An acidic surface poses an awkward problem for a binder: its carboxylates are well solvated, and each one buried needs a polar partner to replace the water it loses. This site, on a Toprim domain-containing protein from Candidatus Altarchaeota, was crowded with aspartates and glutamates, with a few leucines among them. All structures and outcomes here were predicted by computer from modelled interfaces, and none was measured.

Target sequence: MGAMKDKQDILEEFLESLDCPIIVEGRRDAEALMKLDVDEGDIVVLNKGQSLLETVEALQDCSEVIILTDMDRAGKVLRKKLLKMMGAYGIHEKRRPRELFSQLRLSHVEGL

Starting binder, a 70-residue minibinder: PREALDRFEEELEAEFAPRRDSRRAREEFYEREYARLRAEARAEPDPALREFGLVMARRLRKVYRRAQRQ

Predicted structure:
């Protein structure tokens, strides 16, 4: 009972926190978010034939961006690369959504 | 249930339409209605009805986010 209630509360807080563009690794991650009514216009999928730099350049007018790459080592490396590129454009990471996602104990957004 | 959510979304779009020229008016409507839906859902003892209320709140947020990008 308590664990289920905590998990649902975390999920709702996570979804509520999604108020700027969201970078995800793949299409299935985007689909999982859209099933939870995250608007497609807020979702940016890596690996659409664009480099990481091109992806960040497309976001240069944003003040904050959420990074939801996978929670494994490779996904954390991608996050670090994105953060470096974002710094050059004055784009800050909104960290709270990734912190909330980590509390759901899932390895990737597709698992939602 | 899907038809009810689609009708709800249409009603939300109709609520945002007269507010299309005011970001503040859209935000004020959203914040009031989101808080109301969340409170009603959290007070609902039936798990299925509570989940439906949360889905309604998520749909309101989706329509709001879309309206803010116009």
């Amino acid at each position: 009972m308590g664990a289920m209630k905590d998990k649902q509360d975390i999920l709702e807080e996570f979804l509520e926190s999604l108020d700027c563009p969201i970078i995800v690794e793949g299409r299935r991650d985007a689909e999982a978010l859209m099933k939870l009514d995250v608007d497609e216009g807020d979702i940016v999928v890596l690996n659409k034939g664009q480099s990481l730099l091109e992806t960040v350049e497309a976001l240069q007018d944003c003040s904050e961006v959420i990074i939801l790459t996978d929670m494994d080592r490779a996904g954390k490396v991608l996050r670090k690369k994105l953060l470096k590129m974002m710094g050059a454009y004055g784009i800050h990471e909104k960290r709270r959504p990734r912190e909330l996602f980590s509390q759901l104990r899932l390895s990737h957004v597709e698992g939602l | 249930p899907r038809e009810a959510l689609d009708r709800f979304e249409e009603e939300l779009e109709a609520e945002f339409a007269p507010r299309r020229d005011s970001r503040r008016a859209r935000e004020e409507f959203y914040e009031r209605e989101y808080a109301r839906l969340r409170a009603e859902a959290r007070a609902e003892p039936d798990p299925a009805l509570r989940e439906f209320g949360l889905v309604m709140a998520r749909r309101l947020r989706k329509v709001y986010r879309r309206a803010q990008r116009q």

At the outset, the binder's helix 3 made most of the contacts. Its R58 paired with target E12, R59 with D37, R65 with D42, R66 with D39, and R69 with D39 and D42. From helix 2, Y34 rested on target E16 and R38 paired with target E12. Every swap below was made in the binder, on the best design so far.

## Design 1: Y34K

Y34K left the modelled interface essentially unchanged and was not kept. The tyrosine had lain against target E16, whereas the lysine formed a salt bridge with it. Binder Y30 and R61 also gained polar contacts with E16. The new pairing may simply have offset the lost ring packing.

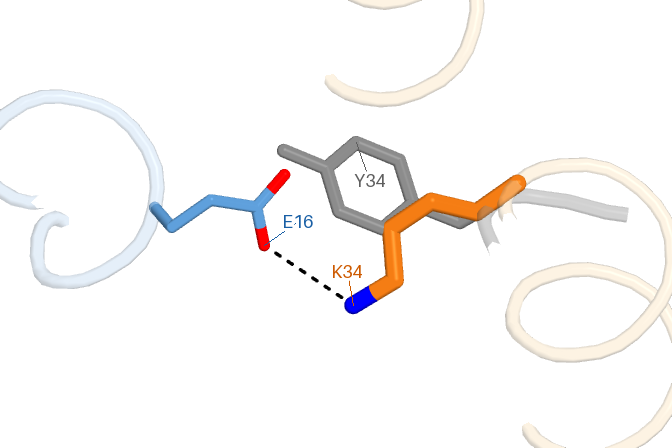
Y34K beside target E16, with the old side chain in gray, the new one in orange and target residues in blue. Only one of the repeated predictions is pictured each time, with dashes for its possible hydrogen bonds; a bond that most other predictions lack is treated as absent in the text.

## Design 2: L54F

L54F was predicted to be harmless but no improvement, so leucine stayed. It had packed against target Q8 and E12; phenylalanine retained only E12, and binder R58 lost touch with target L36. A larger hydrophobe apparently had little to gain on this polar patch.

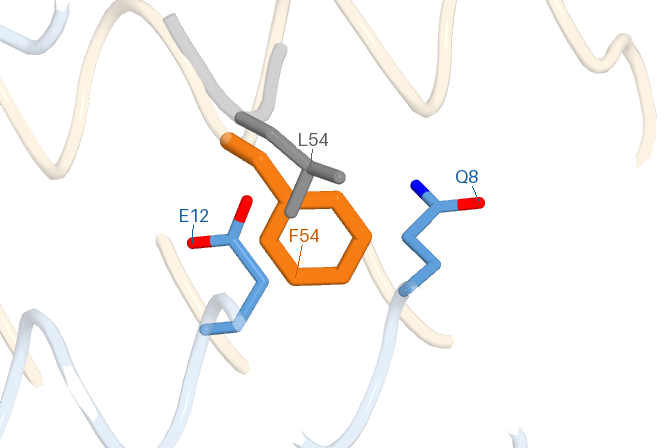
L54F with target Q8 and E12.

## Design 3: R58V/R65H

With R58V/R65H, the modelled interface deteriorated sharply, leaving no reliable placement for the binder. R58 had paired with target E12 and lain against L15 and L36, while R65 had engaged target D19 and D42. Both replacements were shorter and largely uncharged, a plausible handicap here, though their effects could not be separated.

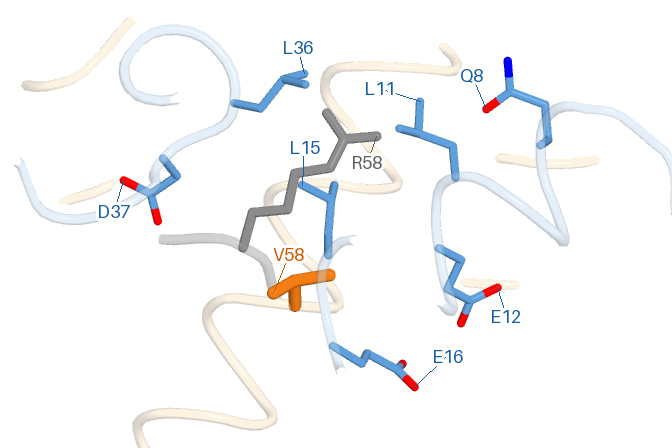
R58V with nearby target residues, including E12, L15 and L36.

## Design 4: R42D

R42D was predicted to diminish binding greatly, and no dependable pose emerged. The arginine, on helix 2, had only grazed target D9, so lost contacts hardly explained the result. More likely, reversing the charge set a carboxylate against an already negative surface.

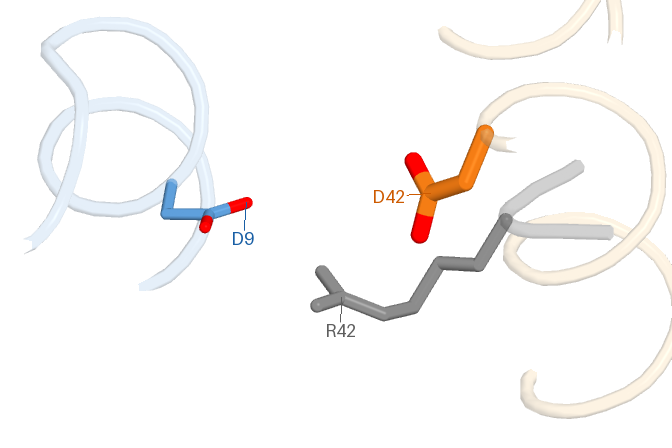
R42D near target D9.

## Design 5: L54A

L54A performed about as well in silico as the starting design, which remained in place. Alanine gave up the packing on target Q8 and scarcely reached E12, while binder R58 gained a hydrogen bond to the backbone of target L36. Side-chain bulk at position 54 seemed to matter little.

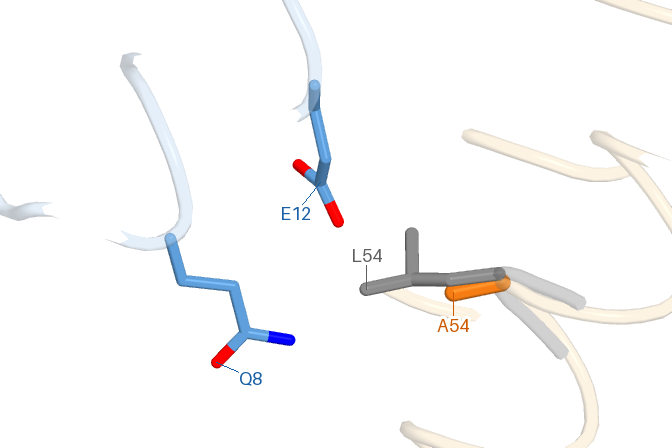
L54A with target Q8 and E12.

## Design 6: V55H/R59N

The pair V55H/R59N underperformed badly in silico, and the binder could not be placed with confidence. V55 had just brushed target D37, whereas R59 had packed against it and formed a salt bridge. Asparagine could not supply that charge, but crowding by the histidine may also have contributed.

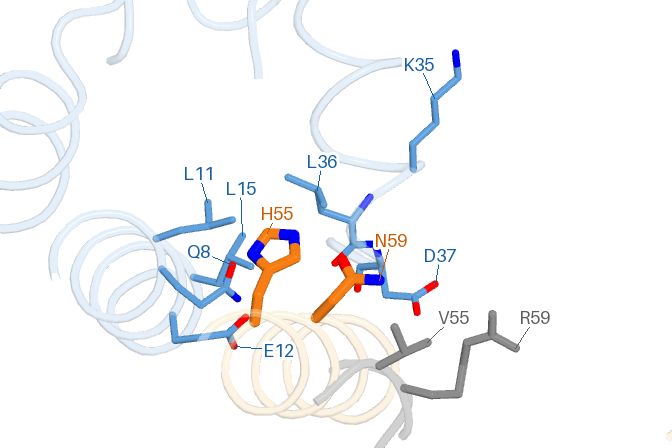
V55H/R59N laid onto the earlier design's pose, near target residues including L36 and D37.

## Design 7: Y34F/R59P

Y34F/R59P was predicted to be very harmful, again without a credible pose. Phenylalanine kept the ring that had rested on target E16 but lacked its hydroxyl. Proline removed the charge that had paired with target D37 and could have kinked helix 3. That made R59P the likelier culprit, although it was not tested alone.

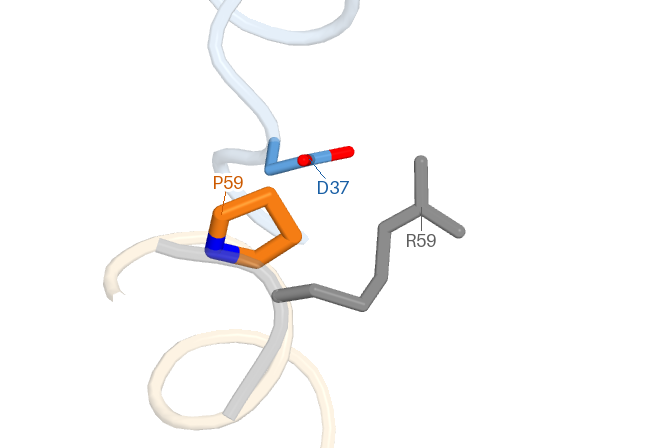
R59P laid onto the earlier design's pose, beside target D37.

## Design 8: L54Y/R69A

After L54Y/R69A, the modelled interface deteriorated severely. Tyrosine packed on target Q8 and E12 as leucine had, but alanine abandoned R69's salt bridges with target D39 and D42. The pose shifted: binder R38 and R61 found new salt bridges, while Y34 and K62 lost packing. The tolerance already seen at position 54 pointed toward R69A, without proving it responsible.

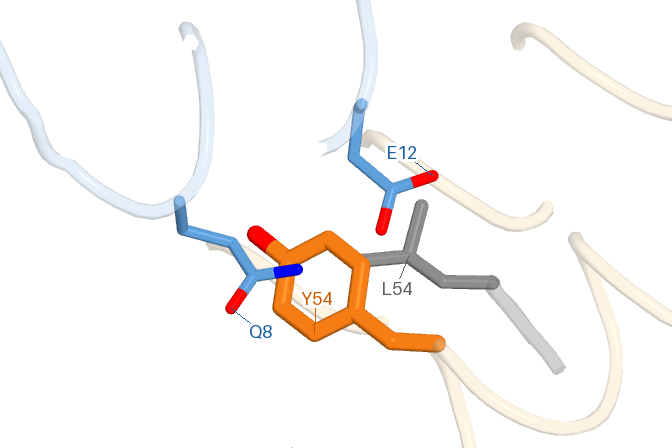
L54Y with target Q8 and E12.

## Design 9: R66K

R66K was predicted to diminish binding drastically, leaving no trustworthy pose. The arginine had formed a salt bridge with target D39. Lysine preserved the charge, so the longer reach and forked hydrogen bonding of arginine may have mattered, though this contact did not readily explain so large an effect.

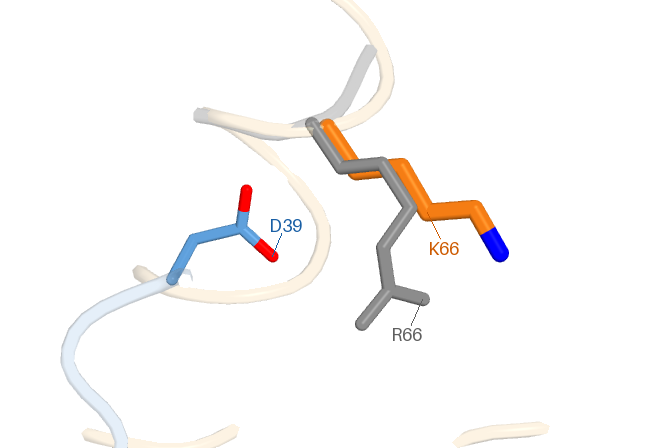
R66K laid onto the earlier design's pose, beside target D39.

## Design 10: R58H

R58H plainly underperformed the starting design in silico. Histidine still touched target L15 but lost the salt bridge with E12 and the packing on L36. The binder shifted, and new contacts, including binder R38 with target D9, did not compensate. Arginine probably suited this spot because its long stem could lie on leucines while its tip reached a carboxylate.

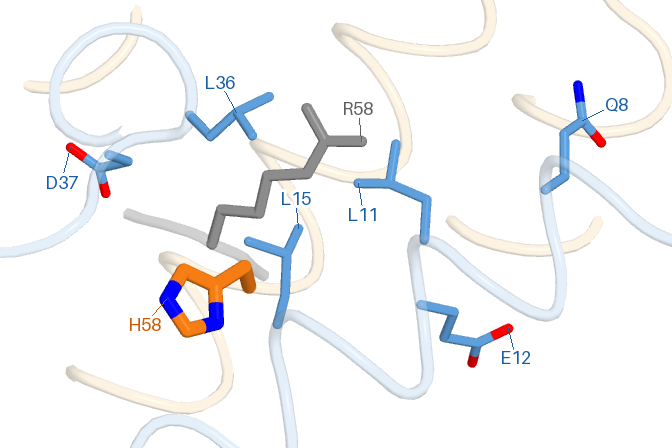
R58H among target residues including E12, L15 and L36.

## Design 11: E31R

E31R was predicted to boost binding and became the best design so far. Neither side chain at this helix 2 position made steady contact with the target, and the only contact gained was binder R61 packing on target L15. Direct contacts therefore explained little; a more positive binder may have been drawn to the acidic surface at longer range.

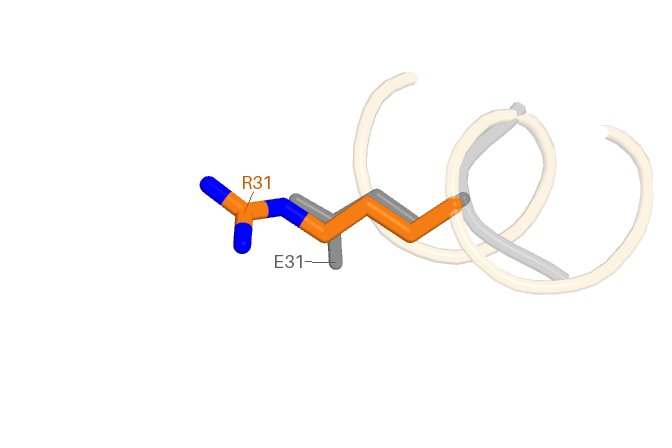
E31R, with no target residue close enough to be drawn.

## Design 12: E27A/Y34K

Added to the E31R design, E27A/Y34K was predicted to be strongly harmful. Position 27 had no lasting target contact before or after. Y34 had by now both packed on and hydrogen-bonded to target E16; lysine substituted a salt bridge, and binder R61 lost its packing on E16. Since Y34K had been neutral earlier, the new background, E27A or both could have made the difference.

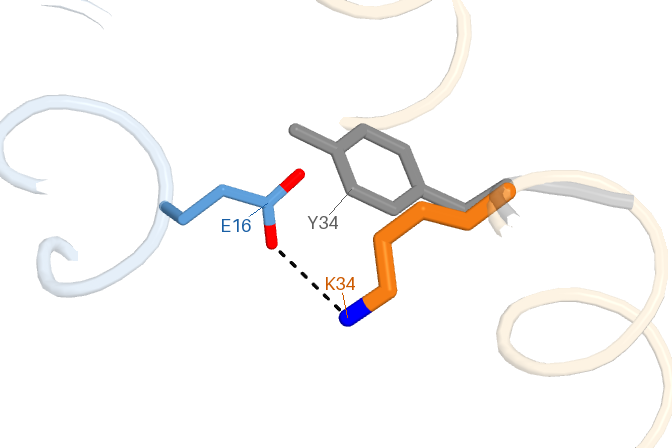
Y34K beside target E16.

## Design 13: E9Q/R38Y

With E9Q/R38Y, the modelled interface improved, and this replaced the E31R design as the best design so far. R38 had packed on target E12 and, in that background, paired with E16. Tyrosine packed on target Q8 and E12 and hydrogen-bonded to D9 and the Q8 backbone. Binder Y34 moved from target E16 to a hydrogen bond with E12, while Y30 took up E16.

The ring and hydroxyl seemed well matched to this stretch of target helix. However, E9Q removed a negative charge from helix 1, without steady target contact, so the credit could not be assigned to either swap.

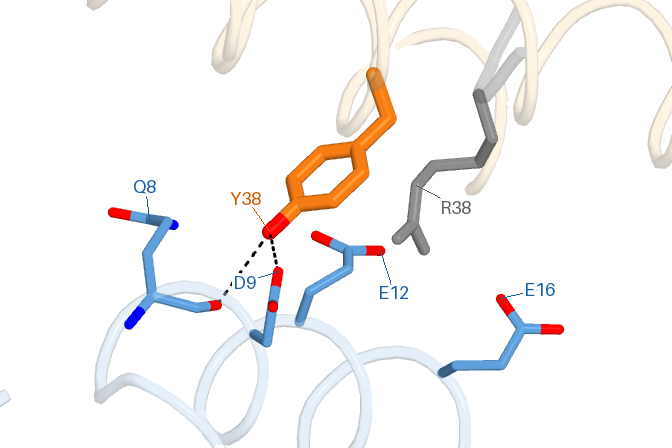
R38Y with target Q8, D9, E12 and E16.

## Design 14: Y34K

On the E9Q/E31R/R38Y background, Y34K underperformed by a wide margin in silico. The hydrogen bond to target E12 disappeared, and lysine instead packed on E16 and paired with D19. As the pose shifted, binder Y30 lost target E16 and Y38 lost its bond to the Q8 backbone. A swap that was neutral at the start had become costly, perhaps because the tyrosines now worked as a group.

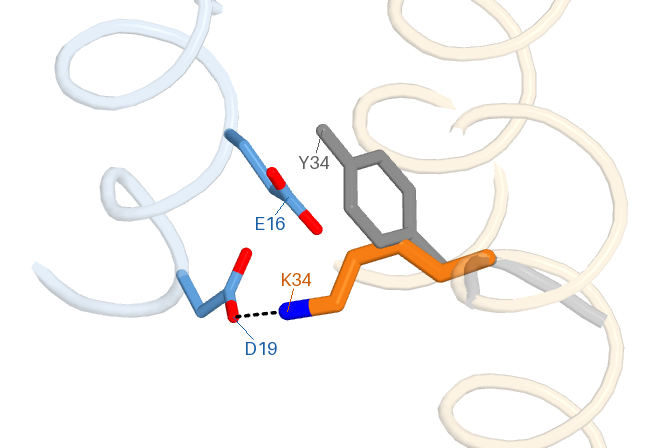
Y34K with target E16 and D19, the old binder laid onto the new pose.

## Design 15: R65K

R65K was predicted to diminish binding and was set aside. Lysine kept the arginine's hydrogen bonds to the backbone of target L15, E16 and L18, but no longer packed on D19. Either cation could evidently satisfy those carbonyls, while the flat guanidinium probably fitted better against the adjoining loop.

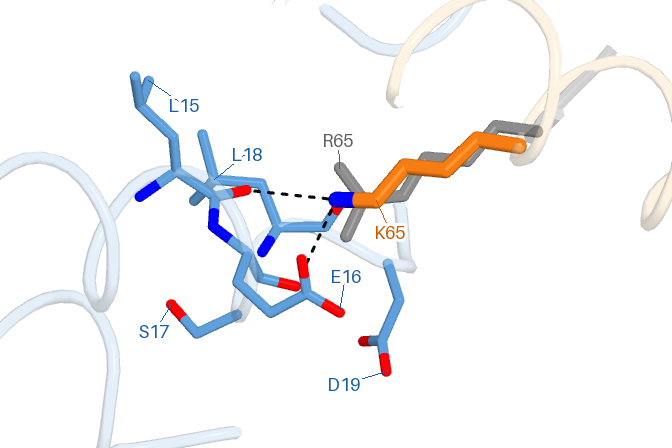
R65K with target L15, E16, S17, L18 and D19.

## Design 16: A35G/L54F

A35G/L54F made no appreciable difference to the modelled interface and was not carried forward. Position 35 had no steady target contact as either residue, and phenylalanine packed on target Q8 just as leucine had, consistent with a permissive position 54.

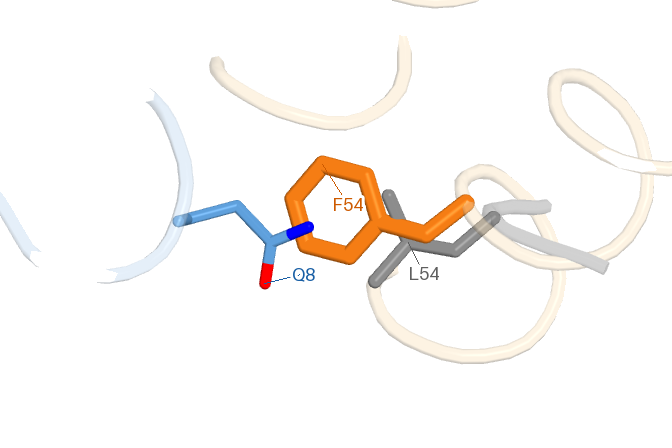
L54F beside target Q8.

## What the target wants

The best design overall was design 13, carrying E9Q/E31R/R38Y. It outperformed the start in silico, and its interface was predicted with confidence.

Final binder: PREALDRFQEELEAEFAPRRDSRRAREEFYRREYARLYAEARAEPDPALREFGLVMARRLRKVYRRAQRQ

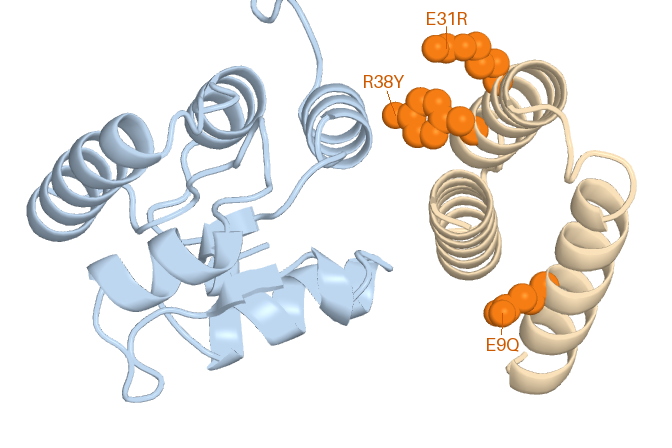
The final complex, with the target in pale blue, the binder in pale orange and side chains that differ from the start as orange spheres.

The predictions favored long, positive side chains along the binder's helix 3. In the final model, R59 and K62 paired with target D37, R66 with D39, R69 with D39 and D42, and R61 with E12 and E16. R58 covered target L15 and L36, and R65 bonded to the backbone around E16. Single swaps supported arginine over histidine at 58 and over lysine at 65 and 66; the evidence for 59 and 69 came only from paired swaps.

On helix 2, the predictions favored tyrosines at 30, 34 and 38, hydrogen-bonding to target E16, E12 and D9 respectively, with R42 pairing with target D6 and D9. Position 54 tolerated small or large hydrophobes, and arginine was preferred to glutamate at 31 even without direct contact. The changes to avoid, by these predictions, were an acid at 42, shortening the helix 3 arginines, and trading Y34 for lysine once the tyrosine network had formed.